Student: The target is an NAD(P)-dependent oxidoreductase from Gammaproteobacteria, or possibly one domain of it: MKILIIGFGEIAEEFAKLNKDFEFIGIRRSGSSNLSNVEIINCDYTLGLPNQIMNHIFDWIIFFPKTDGNDADAYRNGYLSQLKTIKENFSSAKRIFISSTRVLSGYSNIIVNEDTPSKPGDEQGKIINEYEQEVLSHEGTIVLRLGGLITSKSNFVQLVLQKRLFTSNKYINGIFISDVLNLMLNILKGDISQRLVNVVMPIYMKYSDFDPAFEGEPVNAAVKSIHYNDISRFKYKSIEQIK

The starting design is a 65-residue minibinder: MRDFTDEQLEAAMAIFLAAVGTAEYREFARQYERDNPGADDRPFDEQLVDIVEHLEDYLERRARQ

Predicted structure:
């Protein structure tokens, strides 16, 4: 299986490491990979895709939007660049487009899922929603809305729970990287066919479940999936398993 | 999505830990939360780095007073 990854970062590196039988071409601005099944092309995809991949046949394309900051211009540049080029090229490839549960950030104190209309709470969420609408028009597309990504190197969750980083009560819409990697593999194997999947731990919790100093009703929604909800498929079922 | 090296995350954590628990950090955090509502669902490493970047800007402005 030959896979193009646009925006080759930590998720992509770990995915390639676990799937040595797959071959990867990865596009990233700088750096390399020491994995024998990965070829890196250093390129800022927001300025264009490299010509040398245009003659390749890929089974899958996986797009990880990369941003150089947190402002609206950085999000427009990272999410909306090259979508037409991807749509018009690589006709044999199926596509995974990485999105975010941030498109649901305008809801508060309710449970939402893939059937809930998007309601972004900020400009970045609106840009991601625009991106989703465009890529869902592409044939053979699956959109994965990741919750807040948690890796083995992330101590921030522990600090938020212990140090009261924020004062507002919130549902914790997280997902551990190993469970993202497993879902991606299940998609490539043909086990998942839904075009839009919320990717979050299946047991939702809120900050006030850990520290009563978090007061009030949650300011956000609990995000759930109706398409990827079998708890037995998750190594990390709730945030409390990441202590 | 932003990618970070271990060194970048360690540096951000060190700045955060030095500031957290101070009155200056609490004042900053109230302002930050108003300007950055807490429902953005970014990767947690990205949230840490963003808070620290804004904290550094806040402290620089305060030092120029």
């Amino acid at each position: 299986m030959k896979i193009l990854i646009i925006g080759f970062g930590e998720i992509a590196e770990e995915f390639a490491k676990l799937n040595k039988d797959f071959e990867f071409i990865g596009i990233r601005r700088s750096g390399s990979s020491n994995l024998s099944n990965v070829e890196i092309i250093n390129c800022d995809y927001t300025l264009g895709l490299p010509n040398q991949i245009m003659n390749h046949i890929f089974d899958w394309i996986i797009f990880f939007p990369k941003t150089d900051g947190n402002d609206a211009d950085a999000y427009r540049n990272g999410y909306l660049s090259q979508l037409k080029t991807i749509k018009e090229n690589f006709s044999s490839a199926k596509r995974i487009f990485i999105s975010s549960t941030r498109v649901l950030s305008g809801y508060s104190n309710i449970i939402v899922n893939e059937d809930t209309p998007s309601k972004p709470g900020d400009e970045q969420g609106k840009i991601i929603n625009e991106y989703e609408q465009e890529v869902l028009s592409h044939e053979g597309t699956i959109v994965l809305r990741l919750g807040g990504l948690i890796t083995s190197k992330s101590n921030f969750v522990q600090l938020v729970l212990q140090k009261r980083l924020f004062t507002s009560n919130k549902y914790i819409n997280g997902i551990f990287i190993s469970d993202v990697l497993n879902l991606m593999l299940n998609i490539l194997k043909g086990d998942i066919s839904q075009r839009l999947v919320n990717v979050v731990m299946p047991i939702y919790m809120k900050y006030s479940d850990f520290d009563p100093a978090f007061e009030g009703e949650p300011v956000n929604a609990a995000v759930k999936s109706i398409h990827y909800n079998d708890i037995s498929r998750f190594k990390y079922k709730s945030i409390e398993q990441i202590k | 999505m932003r990618d970070f090296t271990d060194e970048q995350l360690e540096a951000a954590m060190a700045i955060f830990l030095a500031a957290v628990g101070t009155a200056e950090y609490r004042e900053f955090a109230r302002q930050y939360e108003r300007d950055n509502p807490g429902a953005d669902d970014r990767p947690f490493d990205e949230q840490l780095v963003d808070i620290v970047e804004h904290l550094e800007d806040y402290l620089e402005r305060r030092a120029r007073q």

Where does it sit?

Tutor: It lies across a hydrophobic stretch of the target that includes L149, I150, F156, L159, L165 and F166, and reaches polar residues such as K66, N70 and T101. All structures and binding outcomes here are computed, not measured.

Student: Is changing the binder by D41L+D50Y harmful or helpful?

Tutor: Very harmful, the prediction suggests. D41, in a loop, hydrogen-bonds to the target's T101, and D50, in helix 3, to its N70. Larger, greasier side chains may suit these polar partners poorly, but the variant has no reliable pose, and neither change is tested alone.

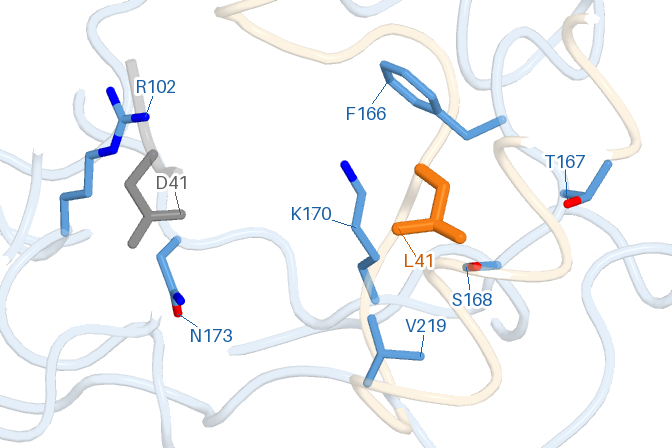
D41L overlaid on the earlier pose near target R102, F166 and K170, with the old side chain gray, the new orange and target residues blue. Dashes in these pictures mark polar contacts in a single prediction; a bond that most other predictions lack is treated as absent in the text.

Student: With F44I+D45E, would you call it a stronger or weaker binder?

Tutor: Stronger, as predicted, and this becomes the best design so far. Both positions are in helix 3. Isoleucine keeps the backbone hydrogen bond to the target's L149 and the contact with I150, but trades G148, F156 and V157 for V160 and L161. The longer glutamate hydrogen-bonds to target T151 instead of S154, though it nears the like-charged E10. Either change could be responsible.

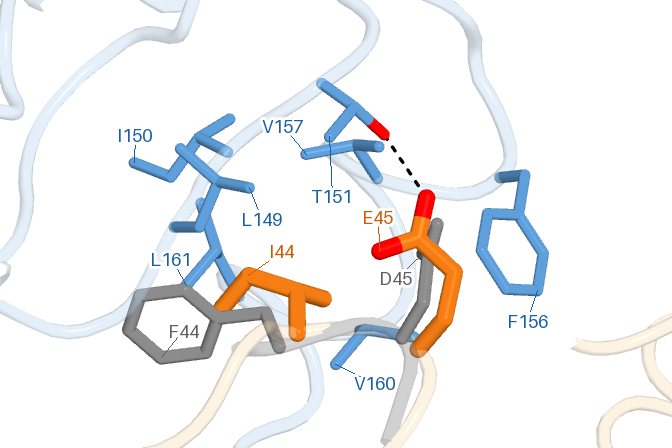
F44I+D45E with target L149, I150, T151 and V160.

Student: Does F16R bring about stronger binding than the best design so far?

Tutor: No, predicted binding weakens sharply, with no dependable pose. F16, in helix 1, rests against the target's K163, R164 and L165. Arginine gives up the ring and probably brings positive charge too near two basic residues.

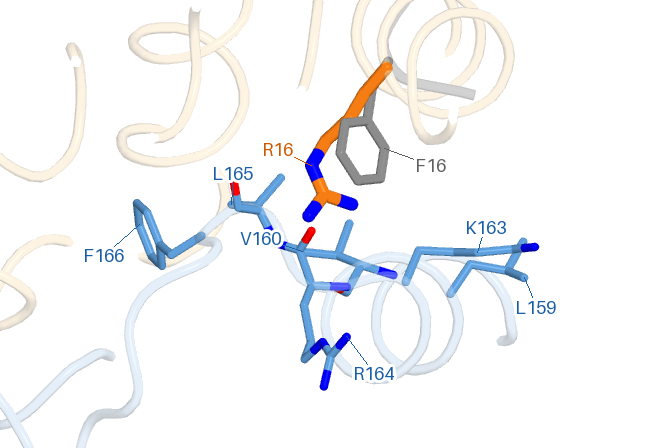
F16R overlaid on the earlier pose beside target K163, R164 and L165.

Student: Does F16L+P37E strengthen or weaken the complex?

Tutor: It greatly weakens the modelled complex, leaving the binder's placement uncertain. Leucine offers less surface than the ring. P37, in a loop, lies against the target's G121 and D122, where glutamate might meet repulsion. Their effects cannot be separated.

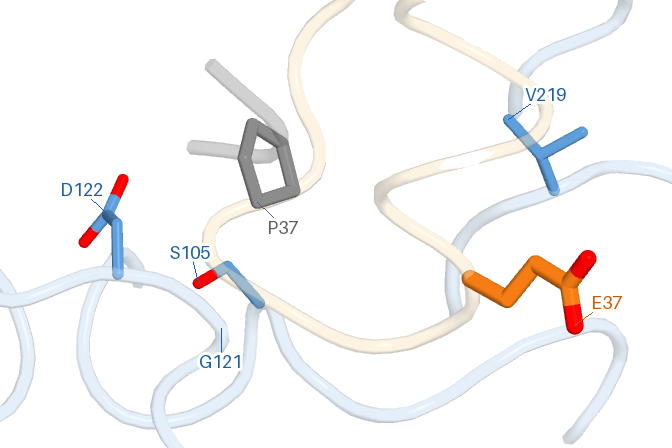
P37E overlaid on the earlier pose near target G121 and D122.

Student: Can you tell me whether F16L+E33T improves affinity?

Tutor: No, predicted affinity drops steeply, again without a trustworthy pose. E33, in helix 2, touches the target's F166 and hydrogen-bonds to both backbone and side chains of T167 and S168. Threonine is probably too short for that, although F16L could account for the loss by itself.

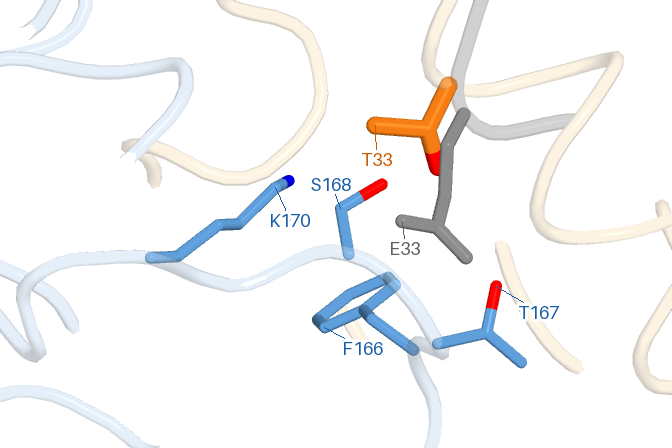
E33T overlaid on the earlier pose beside target F166, T167 and S168.

Student: How does E45V compare with the best design so far?

Tutor: It falls far short in predicted affinity. Valine touches the target's F156 but cannot hydrogen-bond to T151, and the binder's Y32 and A39 lose contact with target F166. Removing the charge near E10 apparently does not compensate.

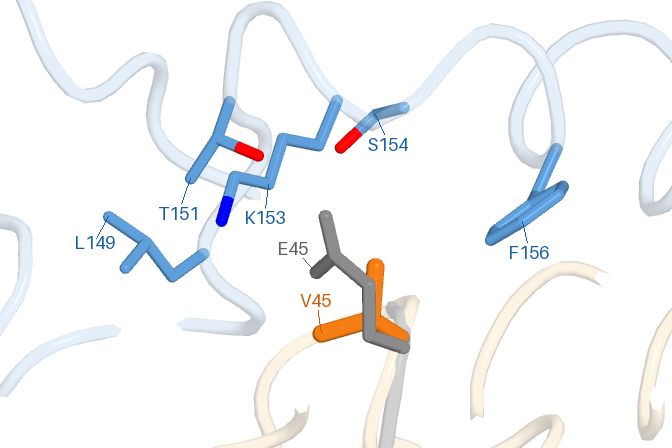
E45V with target T151, S154 and F156.

Student: Is I44Y harmful or helpful?

Tutor: Harmful, by the prediction. Tyrosine keeps the backbone bond to the target's L149 but returns to the contacts phenylalanine had, gaining G148, F156 and V157 and leaving V160 and L161. This suggests that a branched aliphatic side chain fits better here than a ring.

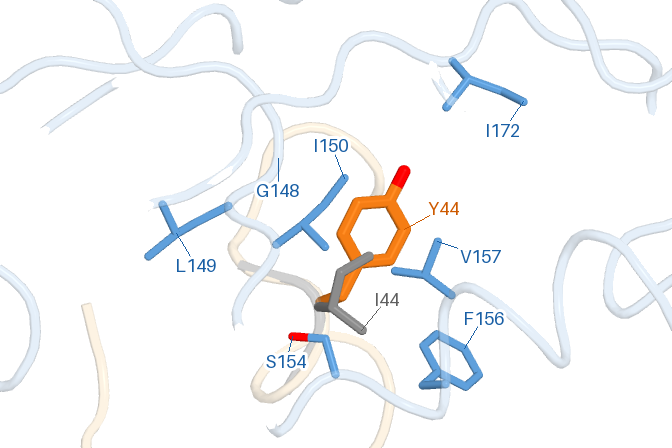
I44Y with target G148, I150, F156 and V157.

Student: Would Q47Y make a stronger or weaker binder?

Tutor: A weaker one, computationally. Q47, in helix 3, touches the target's F166, and tyrosine adds L165. However, the binder's Y32 and A39 lose F166, and I44 loses target I150. The ring may gain its contact by displacing its neighbors.

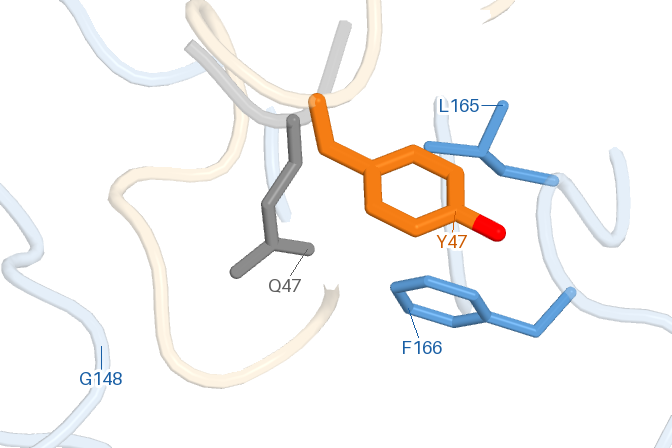
Q47Y with target G148, L165 and F166.

Student: Does Y25D+R42M give stronger binding?

Tutor: No, computed binding is much weaker. Y25, in helix 2, hydrogen-bonds to the backbone of the target's L165, while aspartate makes no lasting contact. R42, in a loop, hydrogen-bonds to target N70. Methionine removes a like charge near R102 but only grazes that area. The binder also shifts, and its M1 loses its hold, so the cause is hard to assign.

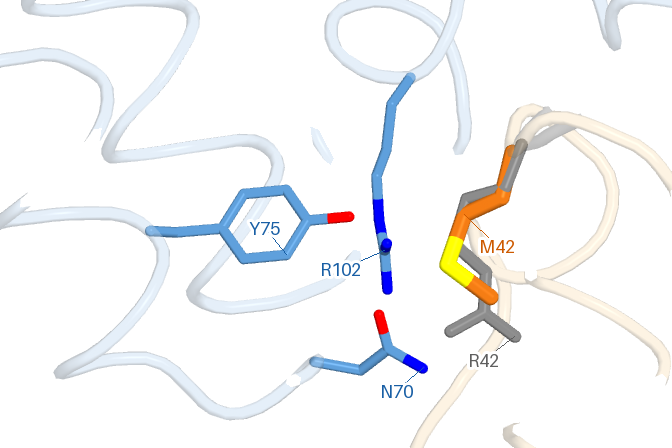
R42M with target N70, Y75 and R102.

Student: Does E45R strengthen or weaken the complex?

Tutor: It weakens it in the prediction. A positive charge near the target's E10 looks attractive, yet arginine hardly reaches it, and the T151 hydrogen bond disappears. Valine loses that bond too, so it may matter more here than the charge pairing.

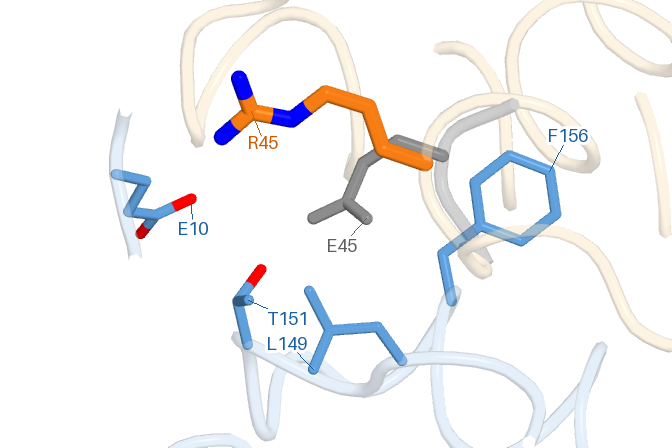
E45R with target E10, T151 and F156.

Student: Does F16M improve affinity?

Tutor: No, expected affinity falls a long way, and no convincing pose emerges. Methionine is hydrophobic but flexible. Taken with the arginine and leucine variants, this suggests that the target's K163 to L165 stretch prefers a broad, rigid ring.

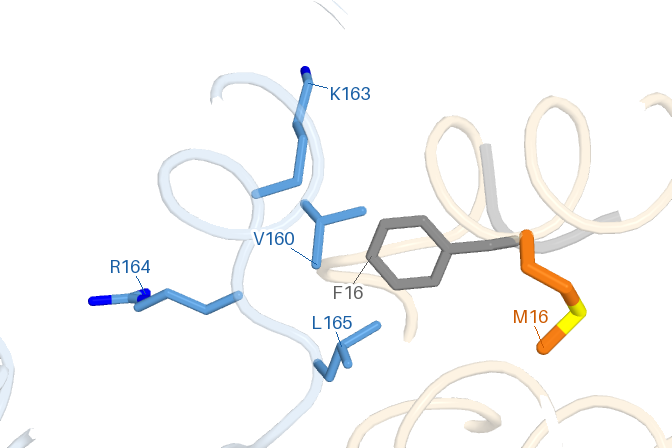
F16M overlaid on the earlier pose beside target K163, R164 and L165.

Student: How does D3L+D40N compare with the best design so far?

Tutor: Its predicted affinity is far lower. Both loop aspartates form salt bridges, D3 with the target's K66 and D40 with its K170. Leucine merely brushes target T67, while asparagine still touches K170 but loses the charge pairing and the F166 contact. The lost bridges are a plausible cause, in unknown shares.

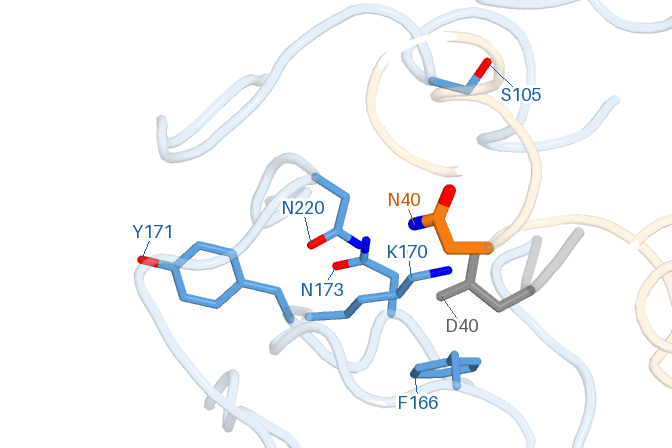
D40N with target F166 and K170.

Student: Is D50N harmful or helpful?

Tutor: Helpful, according to the prediction, so it joins F44I+D45E in the best design so far. D50 still touches the target's N70, but its hydrogen bond went with that earlier pair of changes. Asparagine restores it, perhaps because an amide can both donate and accept. The binder's R42 meanwhile switches its hydrogen bond from N70 to target Y75.

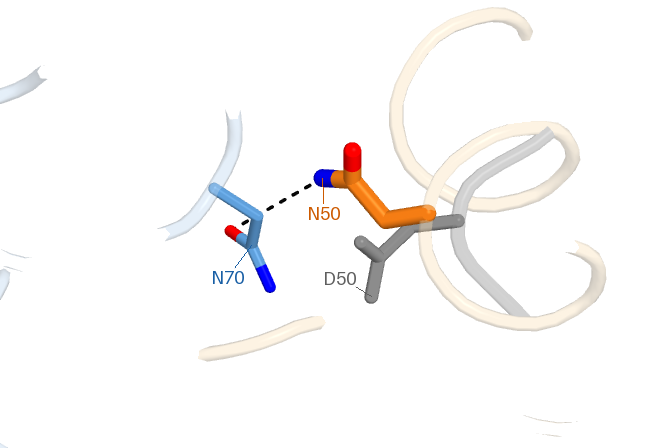
D50N with target N70.

Student: Would D3R+F16M make a stronger or weaker binder?

Tutor: Much weaker in the prediction, with no settled pose. Arginine puts a like charge where D3 pairs with the target's K66. But F16M already does severe damage alone, so this says little about position 3.

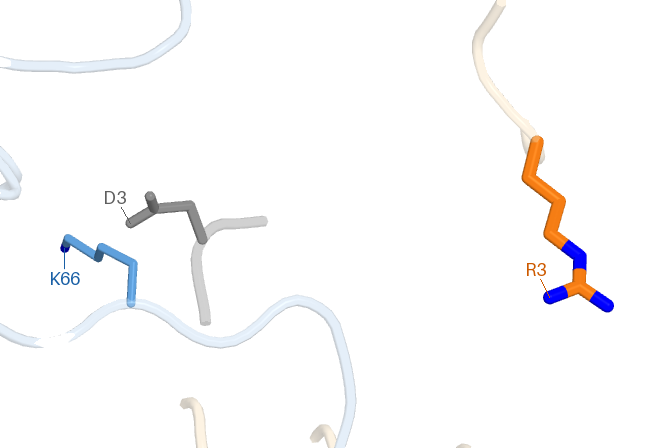
D3R overlaid on the earlier pose beside target K66.

Student: Does P43M bring about stronger binding?

Tutor: No, modelled binding weakens greatly, and the pose is unresolved. P43 sits against the target's L149, just before helix 3. Methionine is hydrophobic too, so the missing quality may be proline's compact rigidity, which could position I44 for its backbone bond.

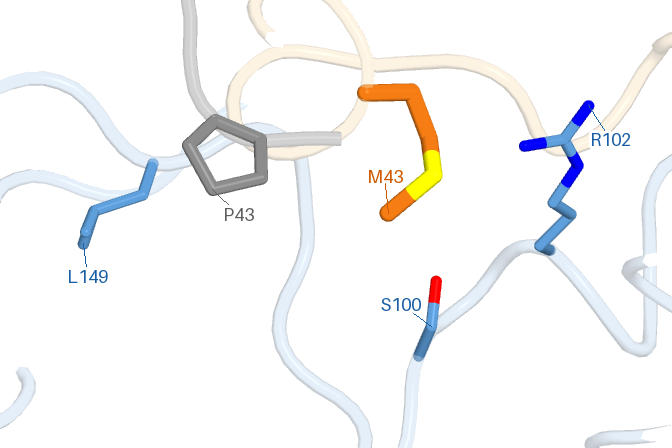
P43M overlaid on the earlier pose near target S100, R102 and L149.

Student: Does E46D+Q47R strengthen or weaken the complex?

Tutor: It weakens the predicted complex severely, leaving no credible pose. In helix 3, E46 hydrogen-bonds to the target's Y75, which aspartate may be too short to reach. Q47 now only skims target G148, L165 and F166, where arginine might bury a charge. Neither explanation is tested separately.

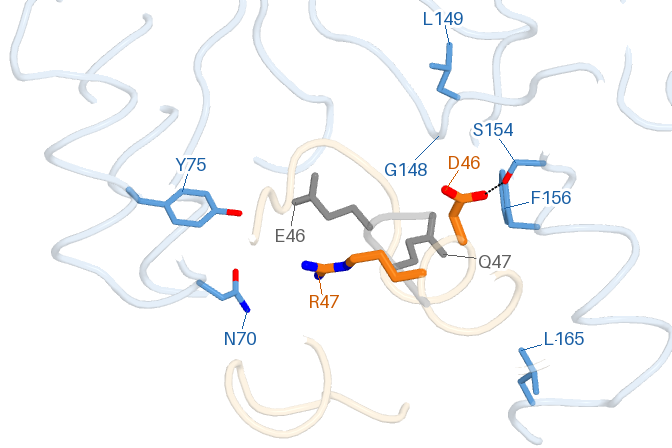
E46D+Q47R with target Y75, G148, L165 and F166.

Student: Which design is best overall?

Tutor: The one carrying F44I+D45E+D50N, with far better predicted binding than the start and a confidently modelled interface: MRDFTDEQLEAAMAIFLAAVGTAEYREFARQYERDNPGADDRPIEEQLVNIVEHLEDYLERRARQ

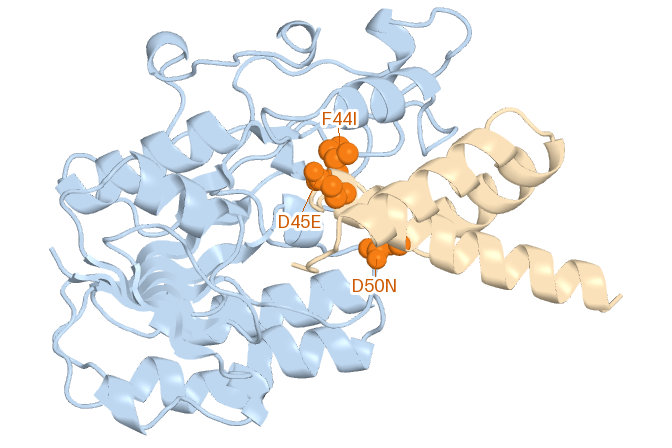
The final complex, with the target pale blue, the binder pale orange and side chains that differ from the start as orange spheres.

Student: What does this target want from a binder?

Tutor: The predictions favor fitted hydrophobic contacts: phenylalanine at binder position 16 against the target's K163 to L165, proline at 43 against L149, and isoleucine at 44 against I150 and V160. They also favor asparagine at 50, facing target N70, and glutamate over valine or arginine at 45. The reason for glutamate remains uncertain, since in the final model it touches F156 and no longer bonds to T151.

On less direct evidence, from paired changes, they favor keeping the binder's D3 and D40 opposite target lysines, along with the hydrogen bonds of Y25, E33, D41, R42 and E46. They argue against replacing the ring at 16, loosening the backbone at 43, or putting tyrosine at 44 or 47, where an added contact comes at the cost of others.